# Designing a minibinder against sesame disease resistance RPP13-like protein 3

The target is disease resistance RPP13-like protein 3 from Sesamum, possibly just one domain of it.

Target sequence: MGGIGKSTLPREVYNHVDVAARFECRAWAAVSREFNPKEIIKSLMLQLLDREEKREMLEIMEKSDLQNVKNMLHQQLQGKRYFIVLDDVWQEEAWESLTGAFPDEEAYIEM

Starting minibinder: PSPVIIVPDVKFSFKEPSEEKAEEIKEKAREAVKTGDEDLAIALAVYAGILLSYIKNGEKGIEDAKEFFEELKEIKENQ

Folding the sequences together gives this model.
Amino acid sequence: MGGIGKSTLPREVYNHVDVAARFECRAWAAVSREFNPKEIIKSLMLQLLDREEKREMLEIMEKSDLQNVKNMLHQQLQGKRYFIVLDDVWQEEAWESLTGAFPDEEAYIEM
Amino acid sequence: PSPVIIVPDVKFSFKEPSEEKAEEIKEKAREAVKTGDEDLAIALAVYAGILLSYIKNGEKGIEDAKEFFEELKEIKENQ
């Protein structure tokens, strides 16, 4: 079960005190081969929302289409120092399906 | 599988992890510290640590990332 160990180790780097000190909000979503972009955005939103906002926002997102939930995530991140990880991305289509959900996508670094 | 890391104005991913790629990313992080872009530097340092965890597995990737975070702090202090 190397997957469990590998996922845990990158998460420990992500949880390092220096990362938490620099970024106001952080979220981590695992992407499966049968990815669902709306569910990915909902998972990120749940990690980013205050406890009091979660219930109302979940109800709205359940009834909204993908573009509307993308706009919601975009607004949630606007003007904040955010650090988002999408783990286990198996194909570029999963990543590309989230276009527009993140503010200011001007630079892309592919290694 | 690839992680994708997204911070304000920057997103990055990798296709093939290697120690050479990890060192390249670390050098970009050092440059970012020297230019005052600490958010980018931290994001790149995390990315290098994740990349090394795919290559080396286990505690060595984490230890390398922690040592690198300390290196970045020293570089900043010597600016």
């Amino acid at each position: 079960m190397g997957g469990i160990g590998k996922s845990t180790l990158p998460r420990e780097v992500y949880n390092h005190v220096d990362v938490a000190a620099r970024f106001e909000c952080r979220a981590w979503a695992a992407v499966s081969r049968e990815f669902n972009p709306k569910e990915i955005i909902k998972s990120l939103m749940l990690q980013l929302l205050d406890r009091e906002e979660k219930r109302e926002m979940l109800e709205i997102m359940e009834k909204s289409d993908l573009q509307n939930v993308k706009n919601m995530l975009h607004q949630q991140l606007q003007g904040k120092r955010y650090f988002i990880v999408l783990d286990d991305v198996w194909q570029e289509e999963a990543w590309e399906s989230l276009t527009g959900a993140f503010p200011d996508e001007e630079a892309y670094i592919e290694m | 599988p690839s992680p994708v890391i997204i911070v304000p104005d920057v997103k990055f991913s990798f296709k093939e992890p290697s120690e050479e790629k990890a060192e390249e990313i670390k050098e970009k992080a050092r440059e970012a510290v020297k230019t005052g872009d600490e958010d980018l530097a931290i994001a790149l340092a995390v990315y290098a640590g994740i990349l090394l965890s795919y290559i080396k597995n286990g505690e060595k990737g984490i230890e390398d990332a922690k040592e690198f975070f300390e290196e970045l702090k020293e570089i900043k202090e010597n600016q």

All structures and binding effects described here are computed predictions, not measurements.

## p.Ile42Arg + p.Phe69Trp

This pair is expected to hurt. In the parent sequence, Ile42 on helix 2 rests against target Val19, and Phe69 on helix 3 against target His16. The variant cannot be placed reliably, so neither change can be singled out, and the parent sequence stays.

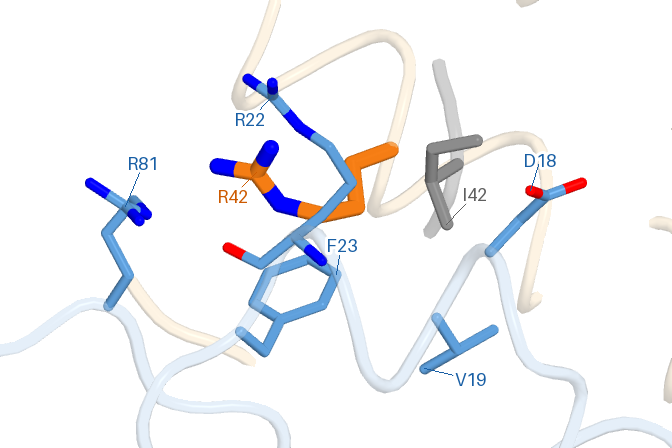
Binder p.Ile42Arg, overlaid on the earlier pose near target Val19 and Arg22, with the old side chain gray, the new one orange and target residues blue. Throughout, dashed lines are the polar contacts of just the one model drawn; a bond that most other predictions lack is treated as absent in the text.

## p.Pro3Leu + p.Ile62Val

The modelled interface improves, and both changes are carried forward. Pro3, in the binder's first strand, only grazes the target, whereas leucine packs against target Trp28 and Val85. On helix 3, Val62 keeps target Val13 but gives up Leu9 and Glu12 in this model. Better hydrophobic packing along the strand is a plausible explanation, though neither change is tested alone.

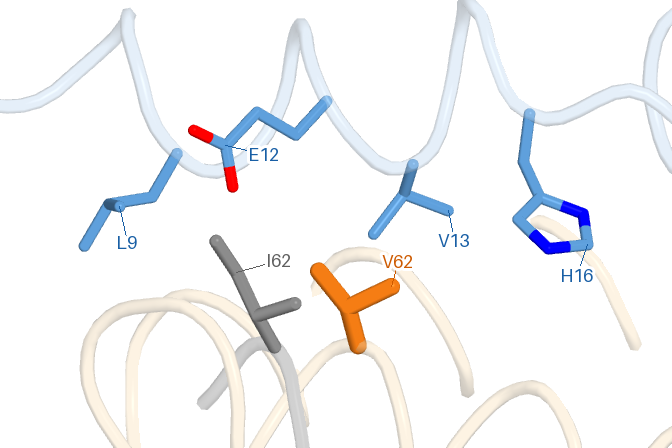
Binder p.Ile62Val beside target Leu9, Glu12 and Val13.

## p.Tyr54Lys + p.Glu59Arg

Together these are expected to help, and they join the parent sequence. On helix 2, Tyr54 lies against target Pro10, while its lysine replacement forms a salt bridge with target Asp87. On helix 3, Glu59 has no steady partner, but arginine reaches target Glu12. Matching these acidic groups probably outweighs the loss of the salt bridge from binder Lys11 to target Glu110.

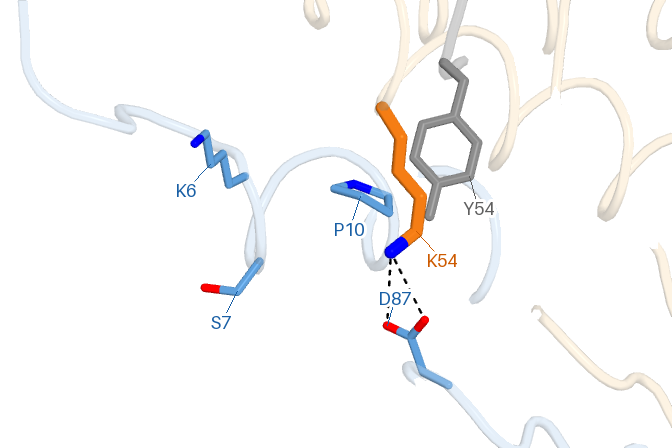
Binder p.Tyr54Lys near target Pro10 and Asp87.

## p.Lys21Arg

The modelled interface is essentially unchanged, so lysine stays. Lys21 on helix 1 just brushes target Met111. Arginine keeps the charge and packs against that methionine, but binder Ile6 loses contact with target Trp95.

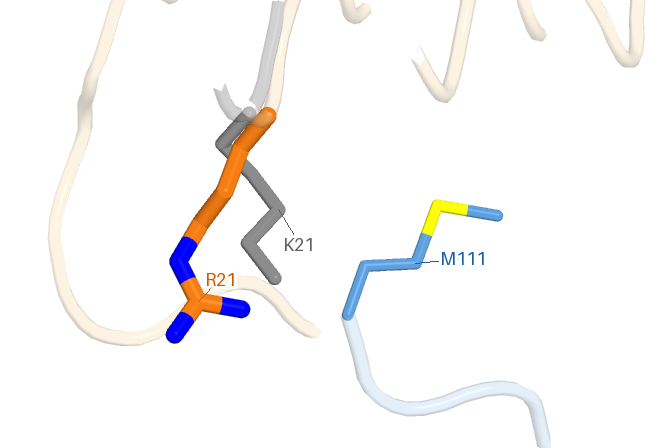
Binder p.Lys21Arg next to target Met111.

## p.Pro8Met

With methionine here the modelled interface deteriorates, and proline is retained. Pro8, in the loop after strand 1, sits against target Tyr82. Methionine packs against target Arg81 instead, with a backbone hydrogen bond to Tyr82, while binder Ala43 and Val46 lose contacts. Proline's rigid ring may help hold this loop in shape.

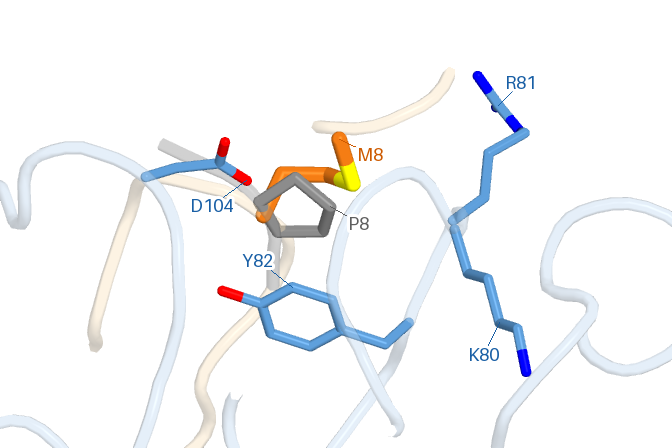
Binder p.Pro8Met near target Arg81 and Tyr82.

## p.Ser13Lys

This change is expected to be neutral and is not adopted. Ser13, in strand 2, hydrogen-bonds to target Tyr108 and pairs backbones with target Ile109. Lysine keeps the pairing, extends it to target Met111, packs against target Trp95 and forms a salt bridge with target Glu92. The Tyr108 bond and packing by binder Ile6 and Ala43 are lost, perhaps cancelling those gains.

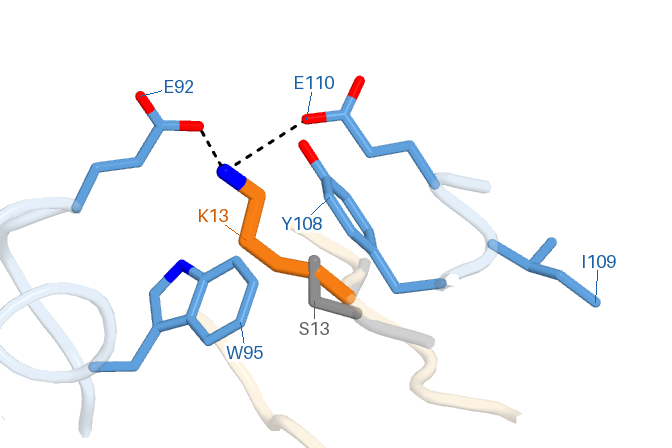
Binder p.Ser13Lys among target Glu92, Trp95, Tyr108 and Ile109.

## p.Lys11Pro

Proline at this position is expected to hurt, so Lys11 remains. The lysine, also in strand 2, packs against target Trp95 and Tyr108 and makes backbone hydrogen bonds with target Ala107 and Ile109. Proline hardly reaches the target. It has neither an amide hydrogen nor a long side chain, which probably explains the loss of both pairing and packing.

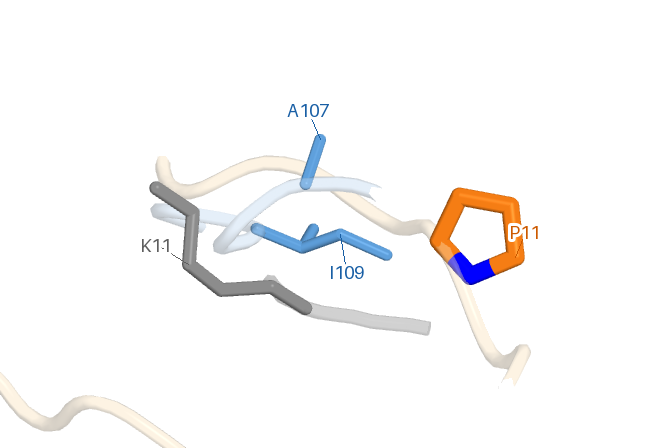
Binder p.Lys11Pro near target Ala107 and Ile109, with the old binder overlaid on the new pose.

## p.Val46Lys

The modelled interface deteriorates sharply, and the change is dropped. Val46 on helix 2 nestles against target Val13, Val19 and Phe83. The variant has no dependable binding pose, but burying a charge in so hydrophobic a patch is likely to be costly.

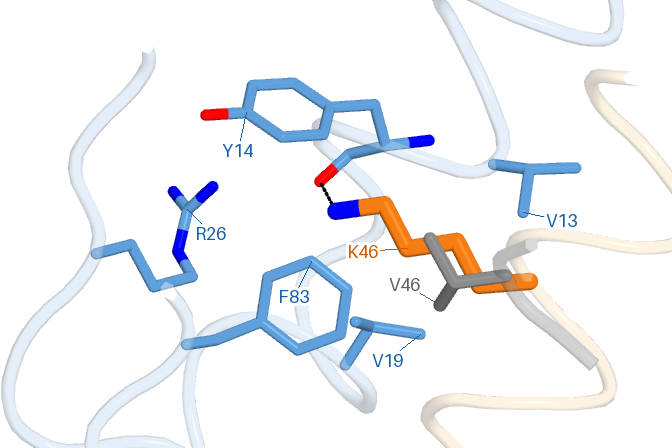
Binder p.Val46Lys with target Val13, Val19 and Phe83.

## p.Leu3Arg

Arginine here is expected to hurt badly, and leucine stays. In the current parent sequence, Leu3 lies against target Asp87, yet offering that acid a positive charge leaves the binding pose uncertain. This strand position may need nonpolar packing more than a charge partner.

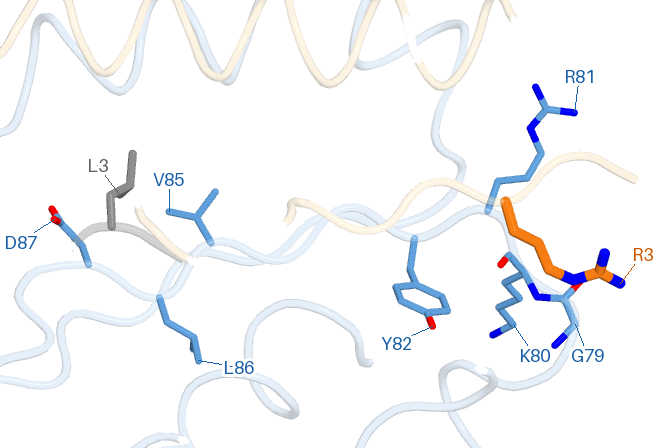
Binder p.Leu3Arg, overlaid on the earlier pose near target Val85 and Asp87.

## p.Val7Tyr

The modelled interface improves, and Tyr7 enters the parent sequence. At this strand 1 position, both valine and tyrosine contact target Phe23 and Phe83. The larger aromatic ring may cover them more fully, although the contacts alone do not explain the gain, and binder Val46 and Val62 both lose target Val13.

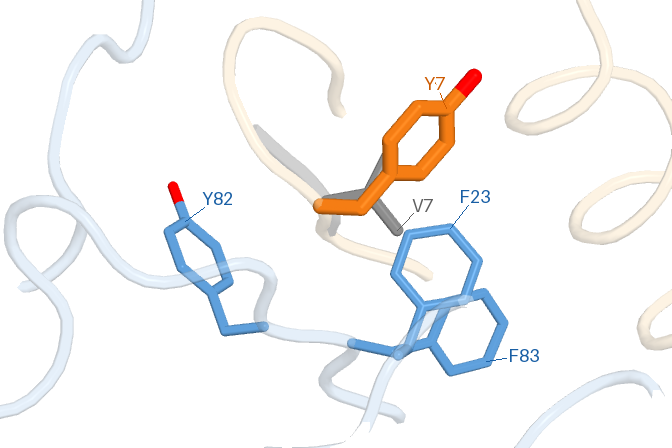
Binder p.Val7Tyr beside target Phe23 and Phe83.

## p.Lys15Tyr + p.Lys54Met

These two changes are expected to hurt, and neither is kept. Binder Lys15, in the loop after strand 2, forms a salt bridge with target Glu110, while binder Lys54 pairs with target Asp87 and touches Pro10. Neither uncharged replacement finds a steady partner. The lost charge pairs are a likely cause, though their separate shares are unknown.

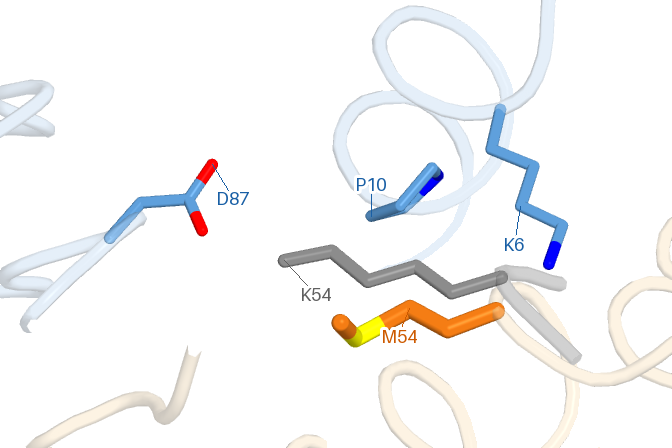
Binder p.Lys54Met near target Pro10 and Asp87.

## p.Val62Pro + p.Phe69Leu

Here the modelled interface deteriorates severely, and the parent sequence stands. Of the contacts made by these helix 3 residues, Pro62 keeps target Leu9 but loses Glu12, and Leu69 keeps target His16 but loses Val19. The salt bridge from binder Arg59 to target Glu12 also disappears. Proline may distort the helix and leucine may cover too little surface, but the two effects cannot be separated.

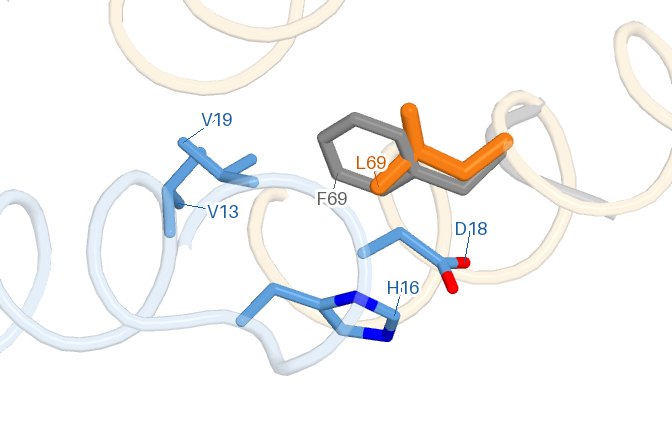
Binder p.Phe69Leu near target His16 and Val19.

## p.Val4Lys

This variant is expected to hurt and is set aside. Val4, in strand 1, pairs backbones with target Leu86 and packs against Leu86, Val89 and Trp95. Lysine keeps all of this and adds a salt bridge with target Glu92, so the contacts do not account for the result. A compact, β-branched residue may simply suit a strand in hydrophobic surroundings better.

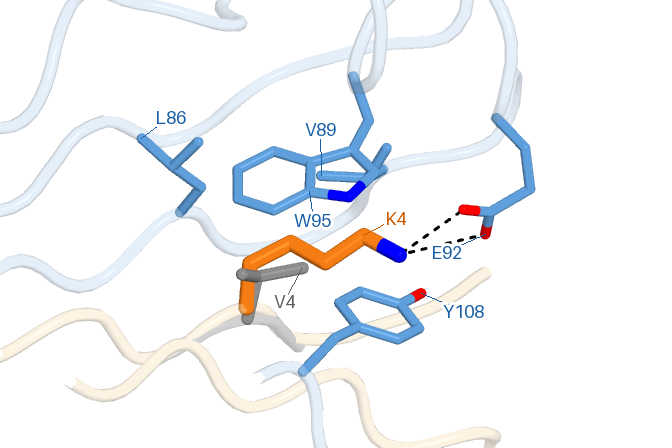
Binder p.Val4Lys among target Leu86, Val89, Glu92 and Trp95.

## p.Leu44Trp + p.Lys73Tyr

The modelled interface deteriorates greatly, so both changes are discarded. On helix 2, Trp44 adds target Ile109 to the Met111 contact that leucine makes. On helix 3, Tyr73 loses the lysine's packing and salt bridge with target Asp18. Binder Lys21, Lys54 and Val62 also shed contacts. The missing charge, the tryptophan's bulk or both could be responsible.

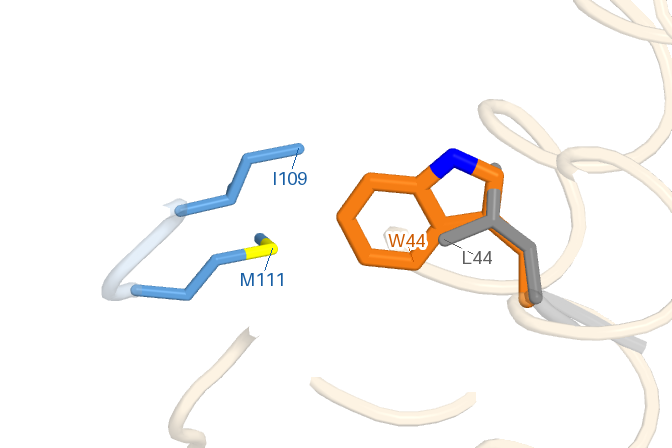
Binder p.Leu44Trp beside target Ile109 and Met111.

## p.Asp9Gly

Glycine here is expected to help, and it is carried forward. Asp9, in the loop between the binder's strands, puts a negative charge close to target Asp104. Glycine makes only glancing contact and gives up a backbone hydrogen bond with target Ala107, while binder Ile6 gains packing against target Ile84. Relief of charge repulsion is the likeliest reason for the gain.

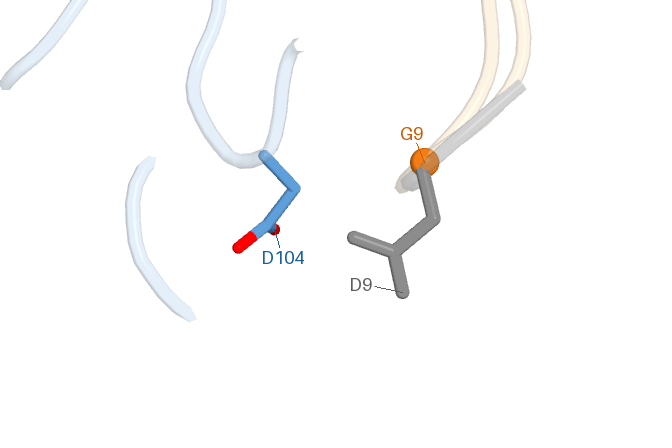
Binder p.Asp9Gly near target Asp104.

## p.Val4Lys + p.Pro8Gly

The pair is expected to hurt substantially and is rejected. Lys4 again reaches target Glu92, and it adds Val89 and Trp95 to the Leu86 contact that valine now makes. Gly8 loses proline's packing against target Arg81 and Tyr82, and binder Leu3 loses target Val85. A glycine next to Gly9 may leave the loop too flexible, compounding any cost of the lysine.

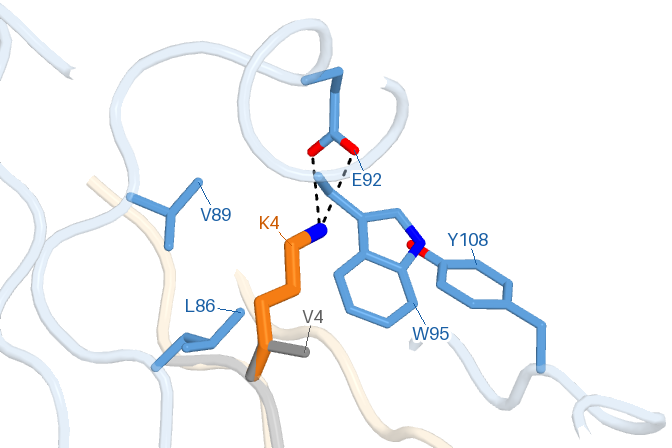
Binder p.Val4Lys with target Leu86, Val89, Glu92 and Trp95.

## p.Val4Lys

With this change alone on the Gly9 parent sequence, the modelled interface deteriorates, though less than with the preceding pair. Lysine again adds packing and the salt bridge with target Glu92, while binder Ser53 loses target Pro10. Valine stays, and the comparison suggests that Gly8 carries a cost of its own.

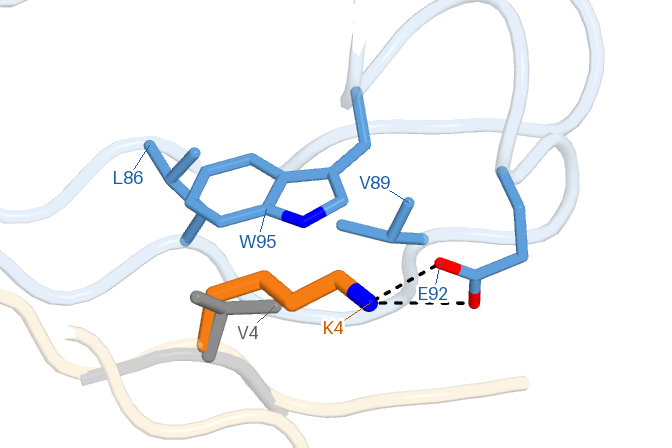
Binder p.Val4Lys near target Leu86, Glu92 and Trp95.

## p.Phe69Thr

Threonine is expected to hurt, so Phe69 is retained. The phenylalanine spans target His16 and Val19, whereas threonine touches His16 and Val17. Binder Ile6 and Ser53 also lose packing, despite some gains elsewhere. A small polar side chain is probably a poor substitute for the ring, although size cannot be the whole story, since the tryptophan-containing variant also fares worse.

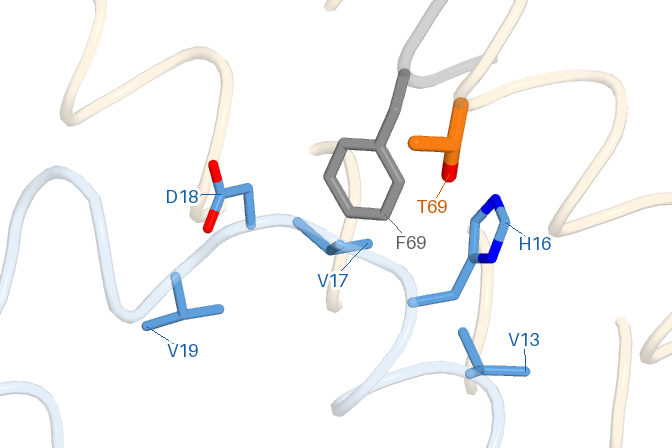
Binder p.Phe69Thr beside target His16, Val17 and Val19.

## p.Ile50Leu

The modelled interface deteriorates, and isoleucine stays. Both isomers at this helix 2 position contact target Pro10, Val13 and Trp28, and the variant even gains a salt bridge from binder Lys66 to target Glu12. The contacts offer no clear reason, but isoleucine's branching may fit the patch more closely.

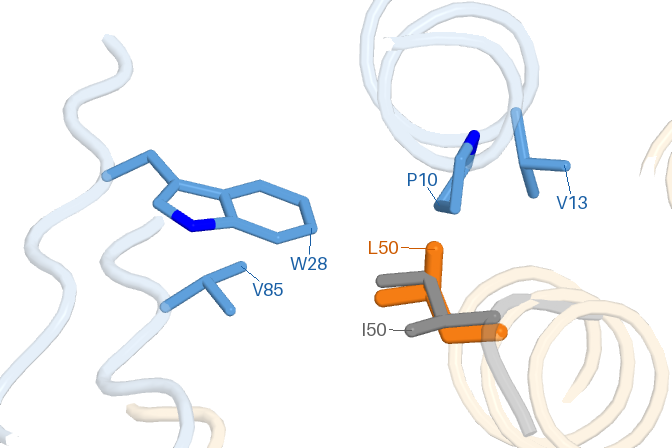
Binder p.Ile50Leu among target Pro10, Val13 and Trp28.

## The resulting design

The best design combines p.Pro3Leu + p.Val7Tyr + p.Asp9Gly + p.Tyr54Lys + p.Glu59Arg + p.Ile62Val. Its modelled interface is confidently placed and greatly improved over the starting one.

Final sequence: PSLVIIYPGVKFSFKEPSEEKAEEIKEKAREAVKTGDEDLAIALAVYAGILLSKIKNGRKGVEDAKEFFEELKEIKENQ

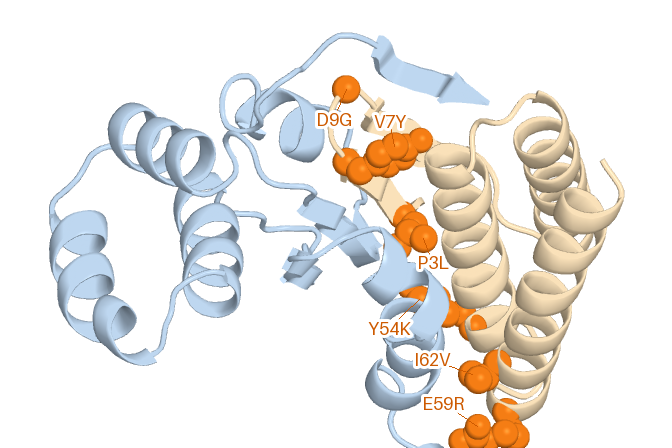
The whole final complex, with the target pale blue, the binder pale orange and side chains that differ from the start as orange spheres.

## What this target wants from a binder

The predictions favor two binder strands that pair with the target's backbone: Ser2, Val4 and Ile6 along target Ile84 to Val89, and Lys11 and Ser13 along target Ala107 to Met111. Strand 1 does best with nonpolar residues at 3 and 4 and an aromatic ring at 7, facing target Phe23 and Phe83. The following loop favors proline at 8 and glycine over aspartate at 9, near target Asp104.

On the binder's helices, the models favor β-branched hydrophobic residues at 46 and 50, against target Val13, Phe83 and Trp28, with Phe69 covering target His16 and Val19. Around this core, the best design sets binder Lys15, Lys54, Arg59 and Lys73 against target Glu110, Asp87, Glu12 and Asp18 respectively, while binder Glu38 and Asp39 meet target Arg22.

The predictions argue against positive charges at binder positions 3, 4 and 46, proline in place of Lys11, and probably stripping the charges around the core. An extra salt bridge is not enough by itself to improve predicted binding, as Lys4 and Lys13 show.